# Mutations in a minibinder against an Xre/MbcA/ParS-like antitoxin

The binder covers a mostly helical surface of an antitoxin Xre/MbcA/ParS-like toxin-binding domain-containing protein from Pseudomonadota. One side of this surface is a helix with acidic residues at its start, preceded by a loop. The other is a helical stretch that presents lysine, arginine and tyrosine side chains. The 93-residue minibinder lies across both, using its helices 1 and 3.

Target sequence: MQFATVQPVLARSDLPVITDEEAAALARTTVNLFRGWELTDAEARTLLGDMAQRTWARWKTGDIGRIDRDLRARMAILMGIHKALRYLFADPARGYAWIRKPNAAFAGRSALDVMLRGEITDLIDLRAYLDAERGAW

Starting binder sequence: NEELVKYVKNNFEQIKDLLEFYIAIFKESGKEELAEEAKEFIEKMEKEVKRYLKKAEKDEDSEEDAEKVLELIFKAFMKFDREVEEVRRKRSQ

The predicted pose of the binder on its target:
């Protein structure tokens, strides 16, 4: 009972190529996004592919080290989610609240619950859902 | 009112950082004019945020100023999001 054909999984070839300079800027943006979403450290680390606690602590102080391909892809998808929410909700606070609300589209789970499953495909599915909602306008 | 101040600050910081990411993309793609335009918009947003915060600090009626600032931030985001998506599309060809 999968609805993959109804919510097309964006082909991974559509994920943007991120250079080293772009990745550093993306990491700083992600830290601030998660602060705005009021994520706990554990939640933030989960969304970033089980990032080590010490690495996350350094990111929060602006100390951005090397960023591998999987992490770049995760952050690029998270930025897509962020962008979609900014288009859908003129008031950013409503978008921030929306990610925590139970949602029938997710079998009663919130968007944050979907993301906290920790798989990159969960992030892709949420982005695709939001892009479809944005396009329905 | 403290809640509104927090939201304006968070909104500005998030979009500023996102635009700085876009600036990195513009520079890596040889789009220096777009990078400079984005920097100018960040400076404009910062000035308007400052103006709003000064009114809010003086306990003046500042809700209309907050709305204006948030609209400016969103318009900047839309403009440069469109530009960066076009740049990235061409890079993946």
């Amino acid at each position: 009972m999968q609805f993959a054909t109804v919510q097309p999984v964006l082909a991974r070839s559509d994920l943007p190529v991120i250079t080293d300079e772009e990745a550093a800027a993306l990491a700083r943006t992600t830290v601030n996004l998660f602060r705005g979403w009021e994520l706990t450290d554990a939640e933030a680390r989960t969304l970033l592919g089980d990032m080590a606690q010490r690495t996350w602590a350094r990111w929060k102080t602006g100390d951005i080290g090397r960023i591998d391909r999987d992490l770049r892809a995760r952050m690029a998808i998270l930025m897509g989610i962020h962008k979609a929410l900014r288009y859908l909700f003129a008031d950013p606070a409503r978008g921030y609240a929306w990610i925590r609300k139970p949602n029938a589209a997710f079998a009663g789970r919130s968007a944050l619950d979907v993301m906290l499953r920790g798989e990159i495909t969960d992030l892709i599915d949420l982005r695709a859902y939001l892009d479809a909602e944005r396009g329905a306008w | 009112n403290e809640e509104l101040v927090k939201y304006v600050k968070n909104n500005f910081e998030q979009i500023k950082d996102l635009l700085e990411f876009y600036i990195a993309i513009f520079k890596e793609s040889g789009k220096e004019e777009l990078a400079e335009e984005a920097k100018e918009f960040i400076e404009k947003m910062e000035k308007e945020v400052k103006r709003y915060l000064k009114k809010a600090e003086k306990d003046e009626d500042s809700e209309e100023d907050a709305e204006k600032v948030l609209e400016l931030i969103f318009k900047a985001f839309m403009k440069f999001d469109r530009e960066v998506e076009e740049v990235r599309r061409k890079r993946s060809q």

All structures and binding effects described here are computed, and none has been measured. Each mutant is compared with the parent, meaning the best design up to that point.

## F77L

F77L is predicted to impair binding severely, and the starting design remains the parent. Phe77, on binder helix 3, packs against target Lys83, Arg86 and Tyr87. With leucine, the binder cannot be placed on the target with confidence. An aromatic ring offers a flat face to tyrosine and to the long arms of lysine and arginine, and with the neighbouring residues unchanged, a branched aliphatic group is probably a poor substitute.

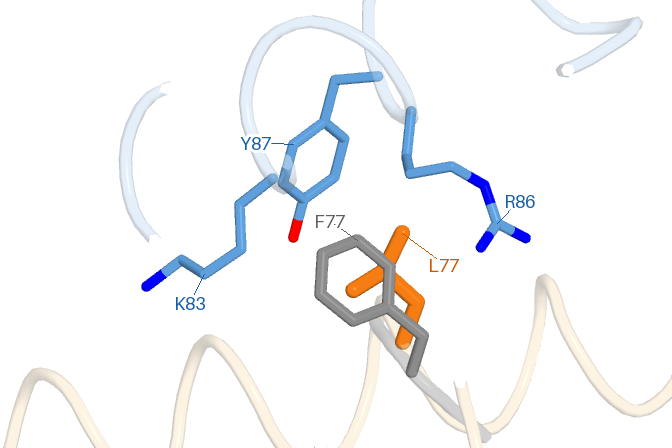
F77L beside target Lys83, Arg86 and Tyr87, with the old side chain in gray, the new one in orange and target residues in blue. Here and below, any dashes link polar atoms that lie close in one sampled model; a bond that most other predictions lack is treated as absent in the text.

## R88F

With R88F the modelled interface improves, and this mutant becomes the parent. Arg88, further along binder helix 3, packs against target Pro16 without forming a salt bridge. Phenylalanine keeps that contact and also reaches target Ile18, while binder Glu28 gains a hydrogen bond to target Thr19. Proline and isoleucine make a nonpolar patch on this loop, which plausibly suits a ring better than a charged group.

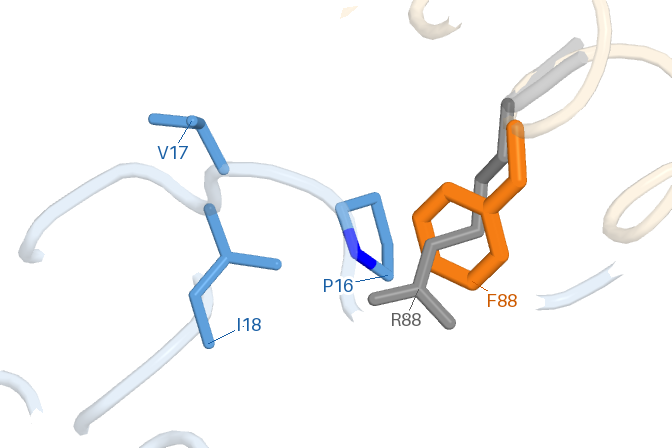
R88F with target Pro16, Val17 and Ile18.

## N11S

N11S ranks lower and is not kept. Asn11, on binder helix 1, hydrogen bonds to target Arg86 and packs against target Pro92. The shorter serine retains the hydrogen bond but loses the packing.

Other contacts shift as well. Binder Tyr7 leaves target Ala90 and Asp91 for Tyr96, and binder Phe21 loses target Met79. Binder Lys6 gains a salt bridge to target Glu38, and binder Gln14 meets target Leu33. The smaller side chain may let helix 1 settle in a less favorable position.

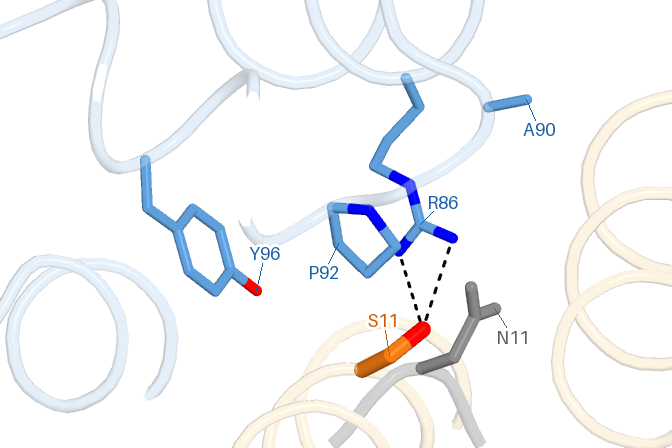
N11S with target Arg86, Ala90, Pro92 and Tyr96.

## E28Q

Predicted binding is reduced by E28Q, so the parent keeps its glutamate. Glu28, on binder helix 1, hydrogen bonds to target Thr19 and packs against target Glu21 and Glu22. Glutamine preserves all of this and adds a hydrogen bond to target Glu21. Removing a negative charge beside acidic residues would ordinarily look helpful, and the contacts do not explain the result.

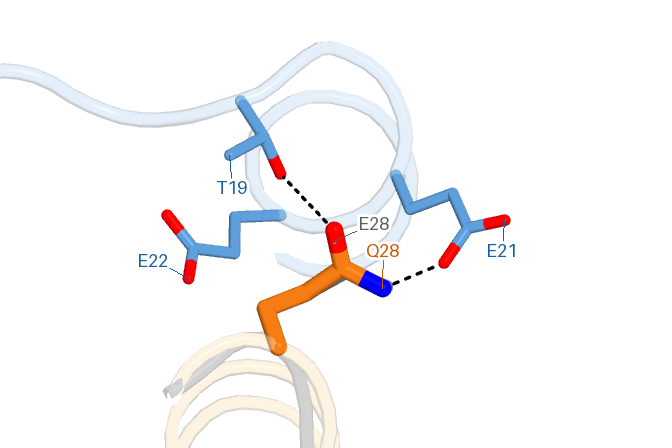
E28Q with target Thr19, Glu21 and Glu22.

## E20Q

E20Q leaves predicted binding essentially unchanged and is not carried forward. Position 20 lies on binder helix 1, but neither glutamate nor glutamine makes a lasting contact with the target there. This probably explains why the charge matters so little.

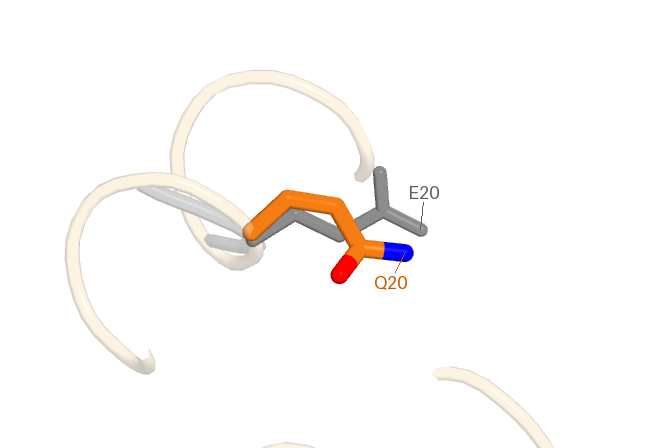
E20Q, with no target residue near enough to be drawn.

## I25F+E28N+F74I+R91H

I25F+E28N+F74I+R91H ranks far lower, and the parent stands. In the parent, binder Ile25 and Glu28 pack against target Glu22, and binder Phe74 only grazes target Arg86 and Tyr87. Binder Arg91 forms a salt bridge with target Glu22 and a hydrogen bond to the backbone of target Val17.

The mutant has no reliable binding arrangement. Histidine is shorter than arginine and mostly uncharged, and phenylalanine could crowd position 25, but the loss cannot be assigned to any one mutation.

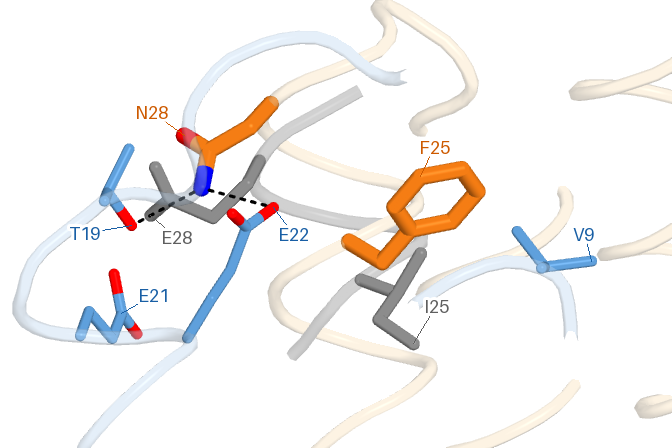
E28N and I25F with target Val9, Thr19, Glu21 and Glu22.

## I25A+F77D+D81R+F88L

The modelled interface deteriorates sharply with I25A+F77D+D81R+F88L, which is discarded. No convincing complex emerges. In the parent, binder Asp81 forms a salt bridge with target Lys83 and a hydrogen bond to target Tyr87, so arginine would put like charges together. The other mutations shrink the binder side chains that cover target Glu22 (Ile25), Tyr87 (Phe77) and the Pro16 and Ile18 patch (Phe88). Any of these changes could contribute.

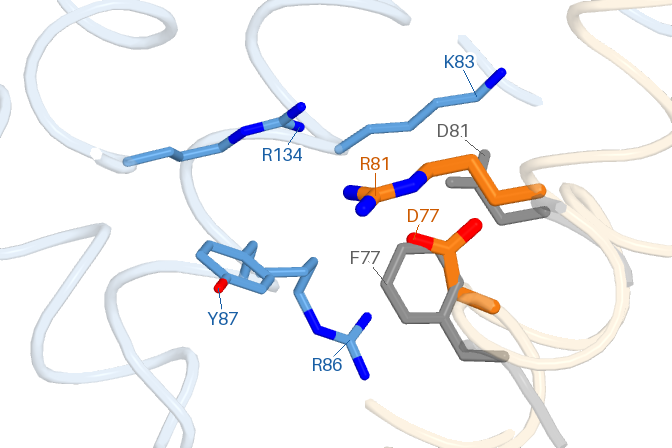
D81R and F77D with target Lys83, Arg86, Tyr87 and Arg134.

## N11F+D17N+E28T+F77N

N11F+D17N+E28T+F77N ranks about level with the parent and does not replace it. Binder Phe11 packs against target Arg86 and Pro92, giving up the hydrogen bond that asparagine made. Binder Asn17 keeps the contacts with target Asn32 and adds a backbone hydrogen bond to target Thr29. Binder Thr28 hydrogen bonds to target Glu22 instead of Thr19.

Binder Asn77 loses the packing of the phenylalanine and only brushes target Arg86, which gains a salt bridge from binder Asp81. The ring at position 77 is therefore dispensable in this combination. The new contacts may compensate for it, although no single mutation can be credited.

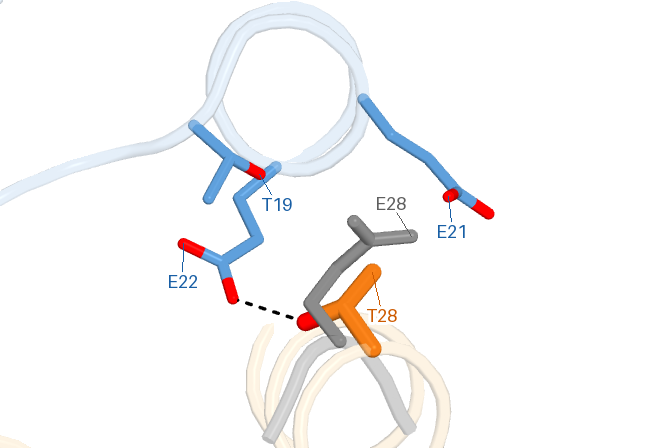
E28T with target Thr19, Glu21 and Glu22.

## F21V+E28P+E85K+R91L

F21V+E28P+E85K+R91L is expected to hurt binding badly and is dropped. The position of the binder becomes uncertain. In the parent, binder Phe21 covers nonpolar target Ala25, Leu26 and Met79, a span that valine is probably too small to fill. E85K reverses the charge of a salt-bridge partner of target Lys83, R91L removes the charge paired with target Glu22, and proline at position 28 may distort binder helix 1. These effects cannot be separated.

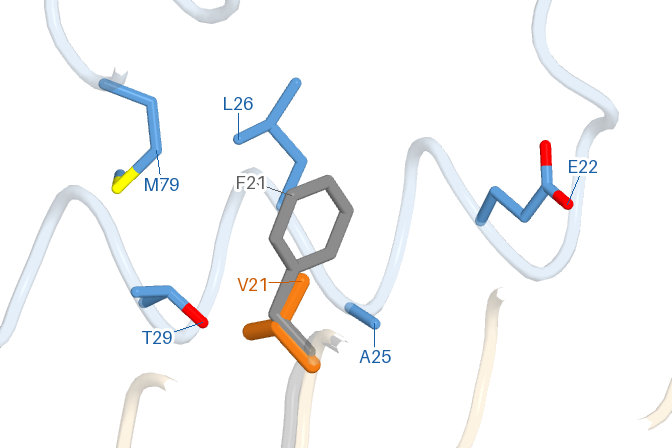
F21V, with the mutant laid onto the parent's pose, beside target Glu22, Ala25, Leu26, Thr29 and Met79.

## Y7W+L18Y+I25N+M78W

For Y7W+L18Y+I25N+M78W, predicted binding is greatly reduced, and the parent is retained. Binder Tyr7 hydrogen bonds to the backbone of target Ala90 and packs against target Asp91 and Pro92. Binder Leu18 rests on target Met79 and His82, Ile25 on target Glu22, and Met78 on target Tyr87. The mutant yields no dependable model of the complex. Larger rings may overfill these sites, and asparagine makes position 25 polar, but neither explanation is tested alone.

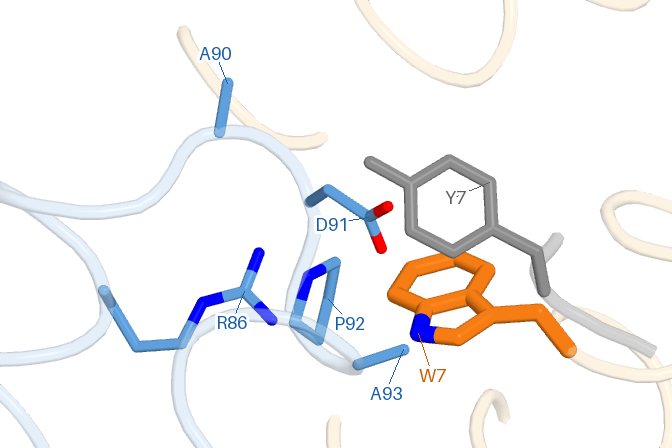
Y7W, with the mutant laid onto the parent's pose, beside target Arg86, Ala90, Asp91, Pro92 and Ala93.

## F77M

F77M ranks far below the parent and is not adopted. Methionine still packs against target Arg86 and Tyr87 but loses target Lys83. The salt bridge from binder Asp81 to that lysine also disappears, as does the packing of binder Ile15 on target Arg86.

Together with F77L, this suggests that hydrophobicity alone is insufficient here. The ring may help hold target Lys83 in place, though the Asn77 combination shows that other arrangements are possible.

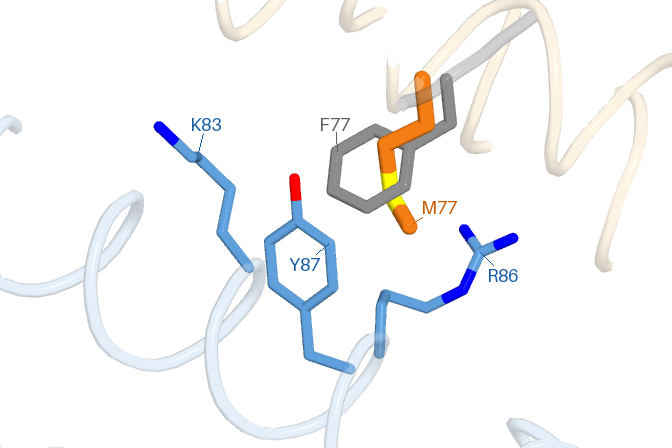
F77M with target Lys83, Arg86 and Tyr87.

## L18I

L18I is predicted to improve binding and joins R88F in the parent. Leu18, on binder helix 1, packs against target Met79 and His82, whereas isoleucine keeps only His82. Nearby, binder Gln14 gains a hydrogen bond to target Arg86 and packs against target Pro92, and binder Tyr7 trades packing on target Pro92 for Ala90.

The mutated residue itself touches less of the target. The benefit may instead come from the way isoleucine, which branches closer to the backbone, seats the helix.

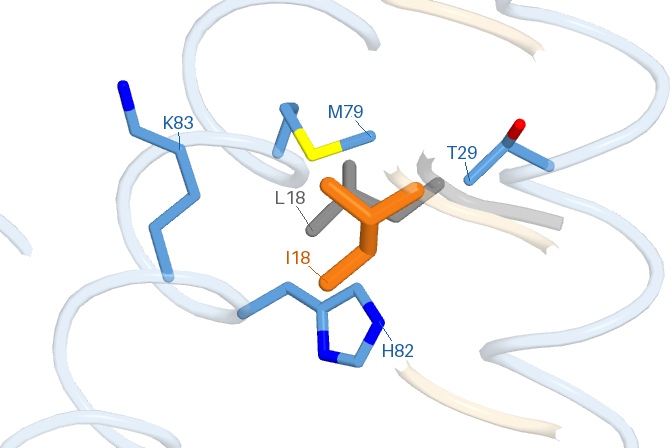
L18I with target Thr29, Met79, His82 and Lys83.

## Y7Q+Q14L+I15Y+Y22H

Y7Q+Q14L+I15Y+Y22H ranks higher, and all four mutations pass into the parent. They rearrange the contacts of binder helix 1. Gln7 hydrogen bonds to target Asp91, where tyrosine packed against Ala90 and Asp91. Leu14 gives up the contacts of glutamine with target His82, Arg86, Pro92 and Tyr96, and packs against target Asn32 and Leu33 instead. Tyr15 both packs against and hydrogen bonds to target His82, whereas isoleucine lay on Arg86. Binder position 22 goes from grazing target Lys83 to having no stable contact.

Elsewhere, binder Asp17 gains a backbone hydrogen bond to target Thr29, and binder Phe21 and Ala24 reach target Glu22. Binder Asn11 loses its hydrogen bond to target Arg86 and most of its contact with Pro92, and binder Ile18 now rests on target Met79. Leucine against leucine and tyrosine against histidine are plausible matches, but the gain belongs to the set as a whole.

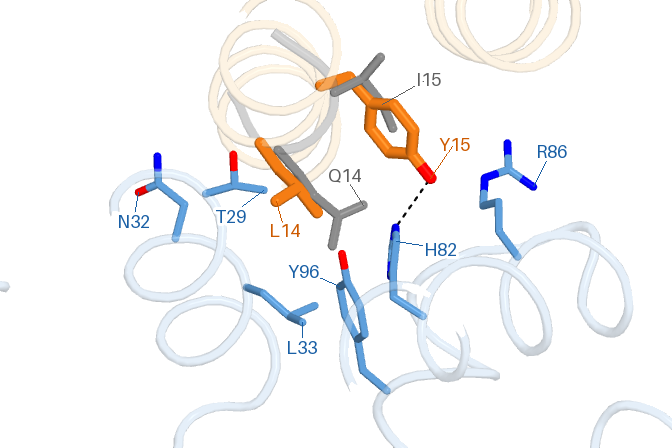
Q14L and I15Y, with the old binder laid onto the new pose, beside target Thr29, Asn32, Leu33, His82, Arg86 and Tyr96.

## Y15I+I18F+S62T+F74Q

With Y15I+I18F+S62T+F74Q the modelled interface deteriorates markedly, and none of the mutations is kept. Binder Ile15 returns to target Arg86, losing the interactions of tyrosine with His82. Binder Phe18 extends from target Met79 to Thr29 and His82. Binder Gln74 replaces packing on target Arg86 and Tyr87 with hydrogen bonds to Arg86, and position 62, in a binder loop, stays clear of the target.

The added contacts do not rescue the design. Lost aromatic packing or crowding at position 18 could be responsible.

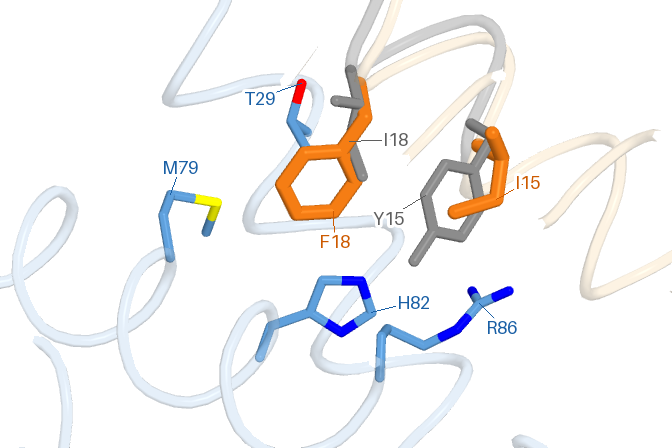
I18F and Y15I with target Thr29, Met79, His82 and Arg86.

## Y15F+E28Q+F77I+F88L

Y15F+E28Q+F77I+F88L is predicted to impair binding heavily, so the parent stays as it is. No well-defined complex is found. Y15F removes the hydroxyl available for hydrogen bonding to target His82. F77I removes the ring against target Lys83 and Tyr87, and F88L the ring against target Pro16 and Ile18. E28Q, beside target Thr19, ranked lower alone in an earlier parent. Each change is chemically modest, and their individual costs here are unknown.

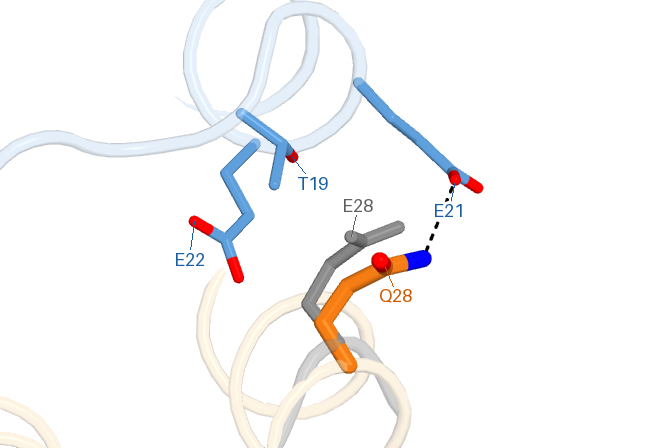
E28Q with target Thr19, Glu21 and Glu22.

## Q7R

Q7R is expected to hurt binding, and glutamine is retained. The hydrogen bond from binder Gln7 to target Asp91 becomes a salt bridge, so the contacts alone do not account for the decline. One possibility is that a charge pair on this loop fails to repay the cost of ordering and desolvating a long arginine.

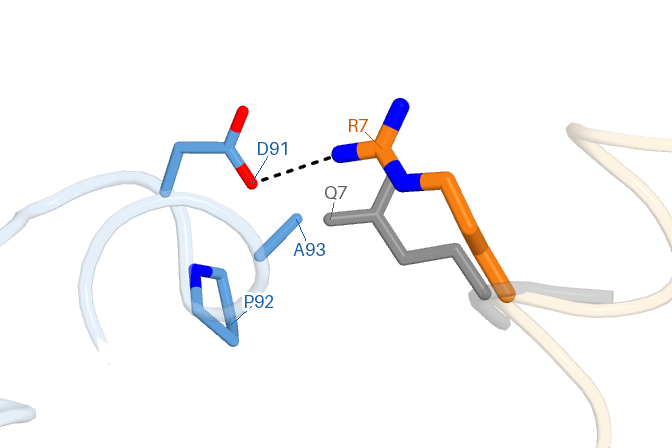
Q7R with target Asp91, Pro92 and Ala93.

## S92N

Predicted binding is about the same with S92N, which is left out of the parent. Ser92, at the end of binder helix 3, has no persistent target contact. Asparagine only skims the target stretch from Asp14 to Val17, probably too lightly to matter.

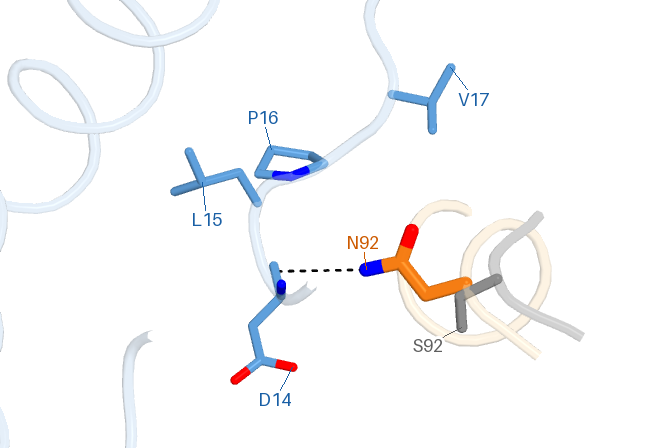
S92N with target Asp14, Leu15, Pro16 and Val17.

## N11S

In the current parent, N11S ranks far lower and is again set aside. Binder Asn11 now makes only a glancing contact with target Pro92, and serine makes no steady contact at all. So small a change in contacts does not explain so large a drop, although the direction agrees with the earlier N11S mutant.

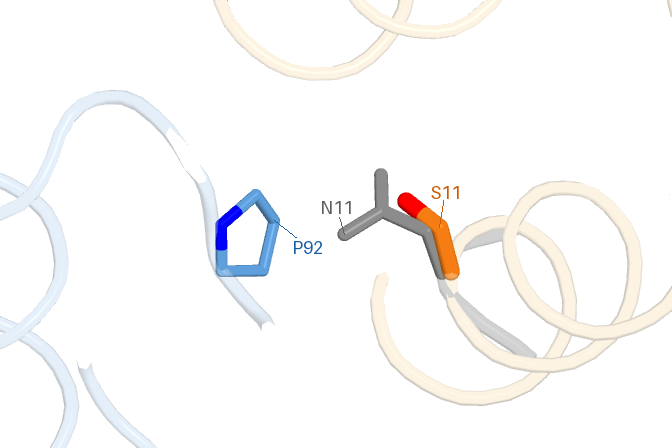
N11S with target Pro92.

## I18M

I18M strongly reduces predicted binding, and the parent keeps isoleucine. Binder Ile18 packs against target Met79, while methionine lies against target Thr29 and His82. Binder Leu14 also picks up target His82, and binder Glu28 loses target Thr19. Since isoleucine outranks both leucine and methionine, a compact side chain branched near the backbone seems to position helix 1 best.

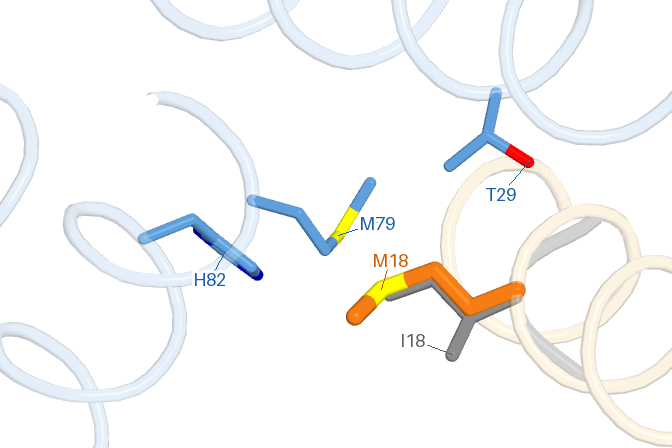
I18M with target Thr29, Met79 and His82.

## The resulting design

The best design overall carries Y7Q+Q14L+I15Y+L18I+Y22H+R88F. It ranks far higher than the starting design, and its interface is predicted with confidence.

Final binder sequence: NEELVKQVKNNFELYKDILEFHIAIFKESGKEELAEEAKEFIEKMEKEVKRYLKKAEKDEDSEEDAEKVLELIFKAFMKFDREVEEVFRKRSQ

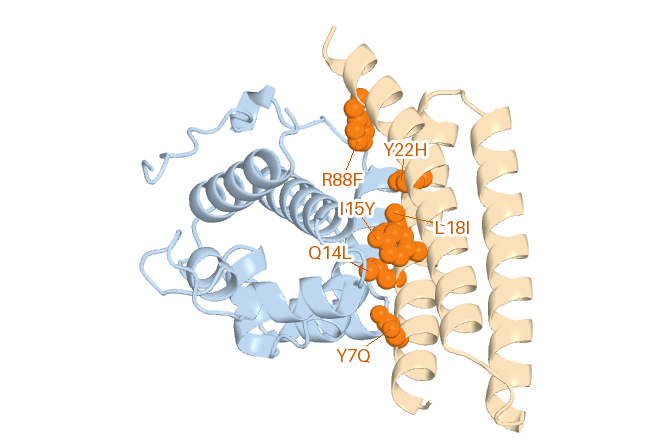
The whole final complex, with the target in pale blue, the binder in pale orange and side chains that differ from the start as orange spheres.

## What the target wants from a binder

On binder helix 3, the predictions favor aromatic rings backed by complementary charges. Phe88 covers target Pro16 and Ile18, and Phe77 lies against target Lys83 and Tyr87. Both choices are supported by single mutations. Binder Phe74 and Met78 add packing on target Tyr87, Asp81 and Glu85 pair with target Lys83, and Arg91 engages target Glu22 and the backbone of Val17. These five were changed only in combinations, all of which ranked far lower.

On binder helix 1, the predictions favor isoleucine at position 18 against target Met79, asparagine over serine at 11, glutamate over glutamine at 28, and glutamine over arginine at 7. Binder Leu14 against target Leu33 and Tyr15 against target His82 are supported as part of a set. Binder Phe21 and Ile25 supply nonpolar packing along the target helix from Glu22 to Leu26, and binder Asp17 hydrogen bonds to target Thr29 and Asn32. Binder positions 20 and 92 tolerate the substitutions tried.

The predictions argue against swapping binder Phe77 alone for an aliphatic residue, placing methionine at 18 or shortening Asn11 to serine. With less certainty, they also disfavor positive charges facing target Lys83. An extra hydrogen bond or salt bridge is not in itself a reason to keep a mutation, since E28Q and Q7R each supply one and both rank lower.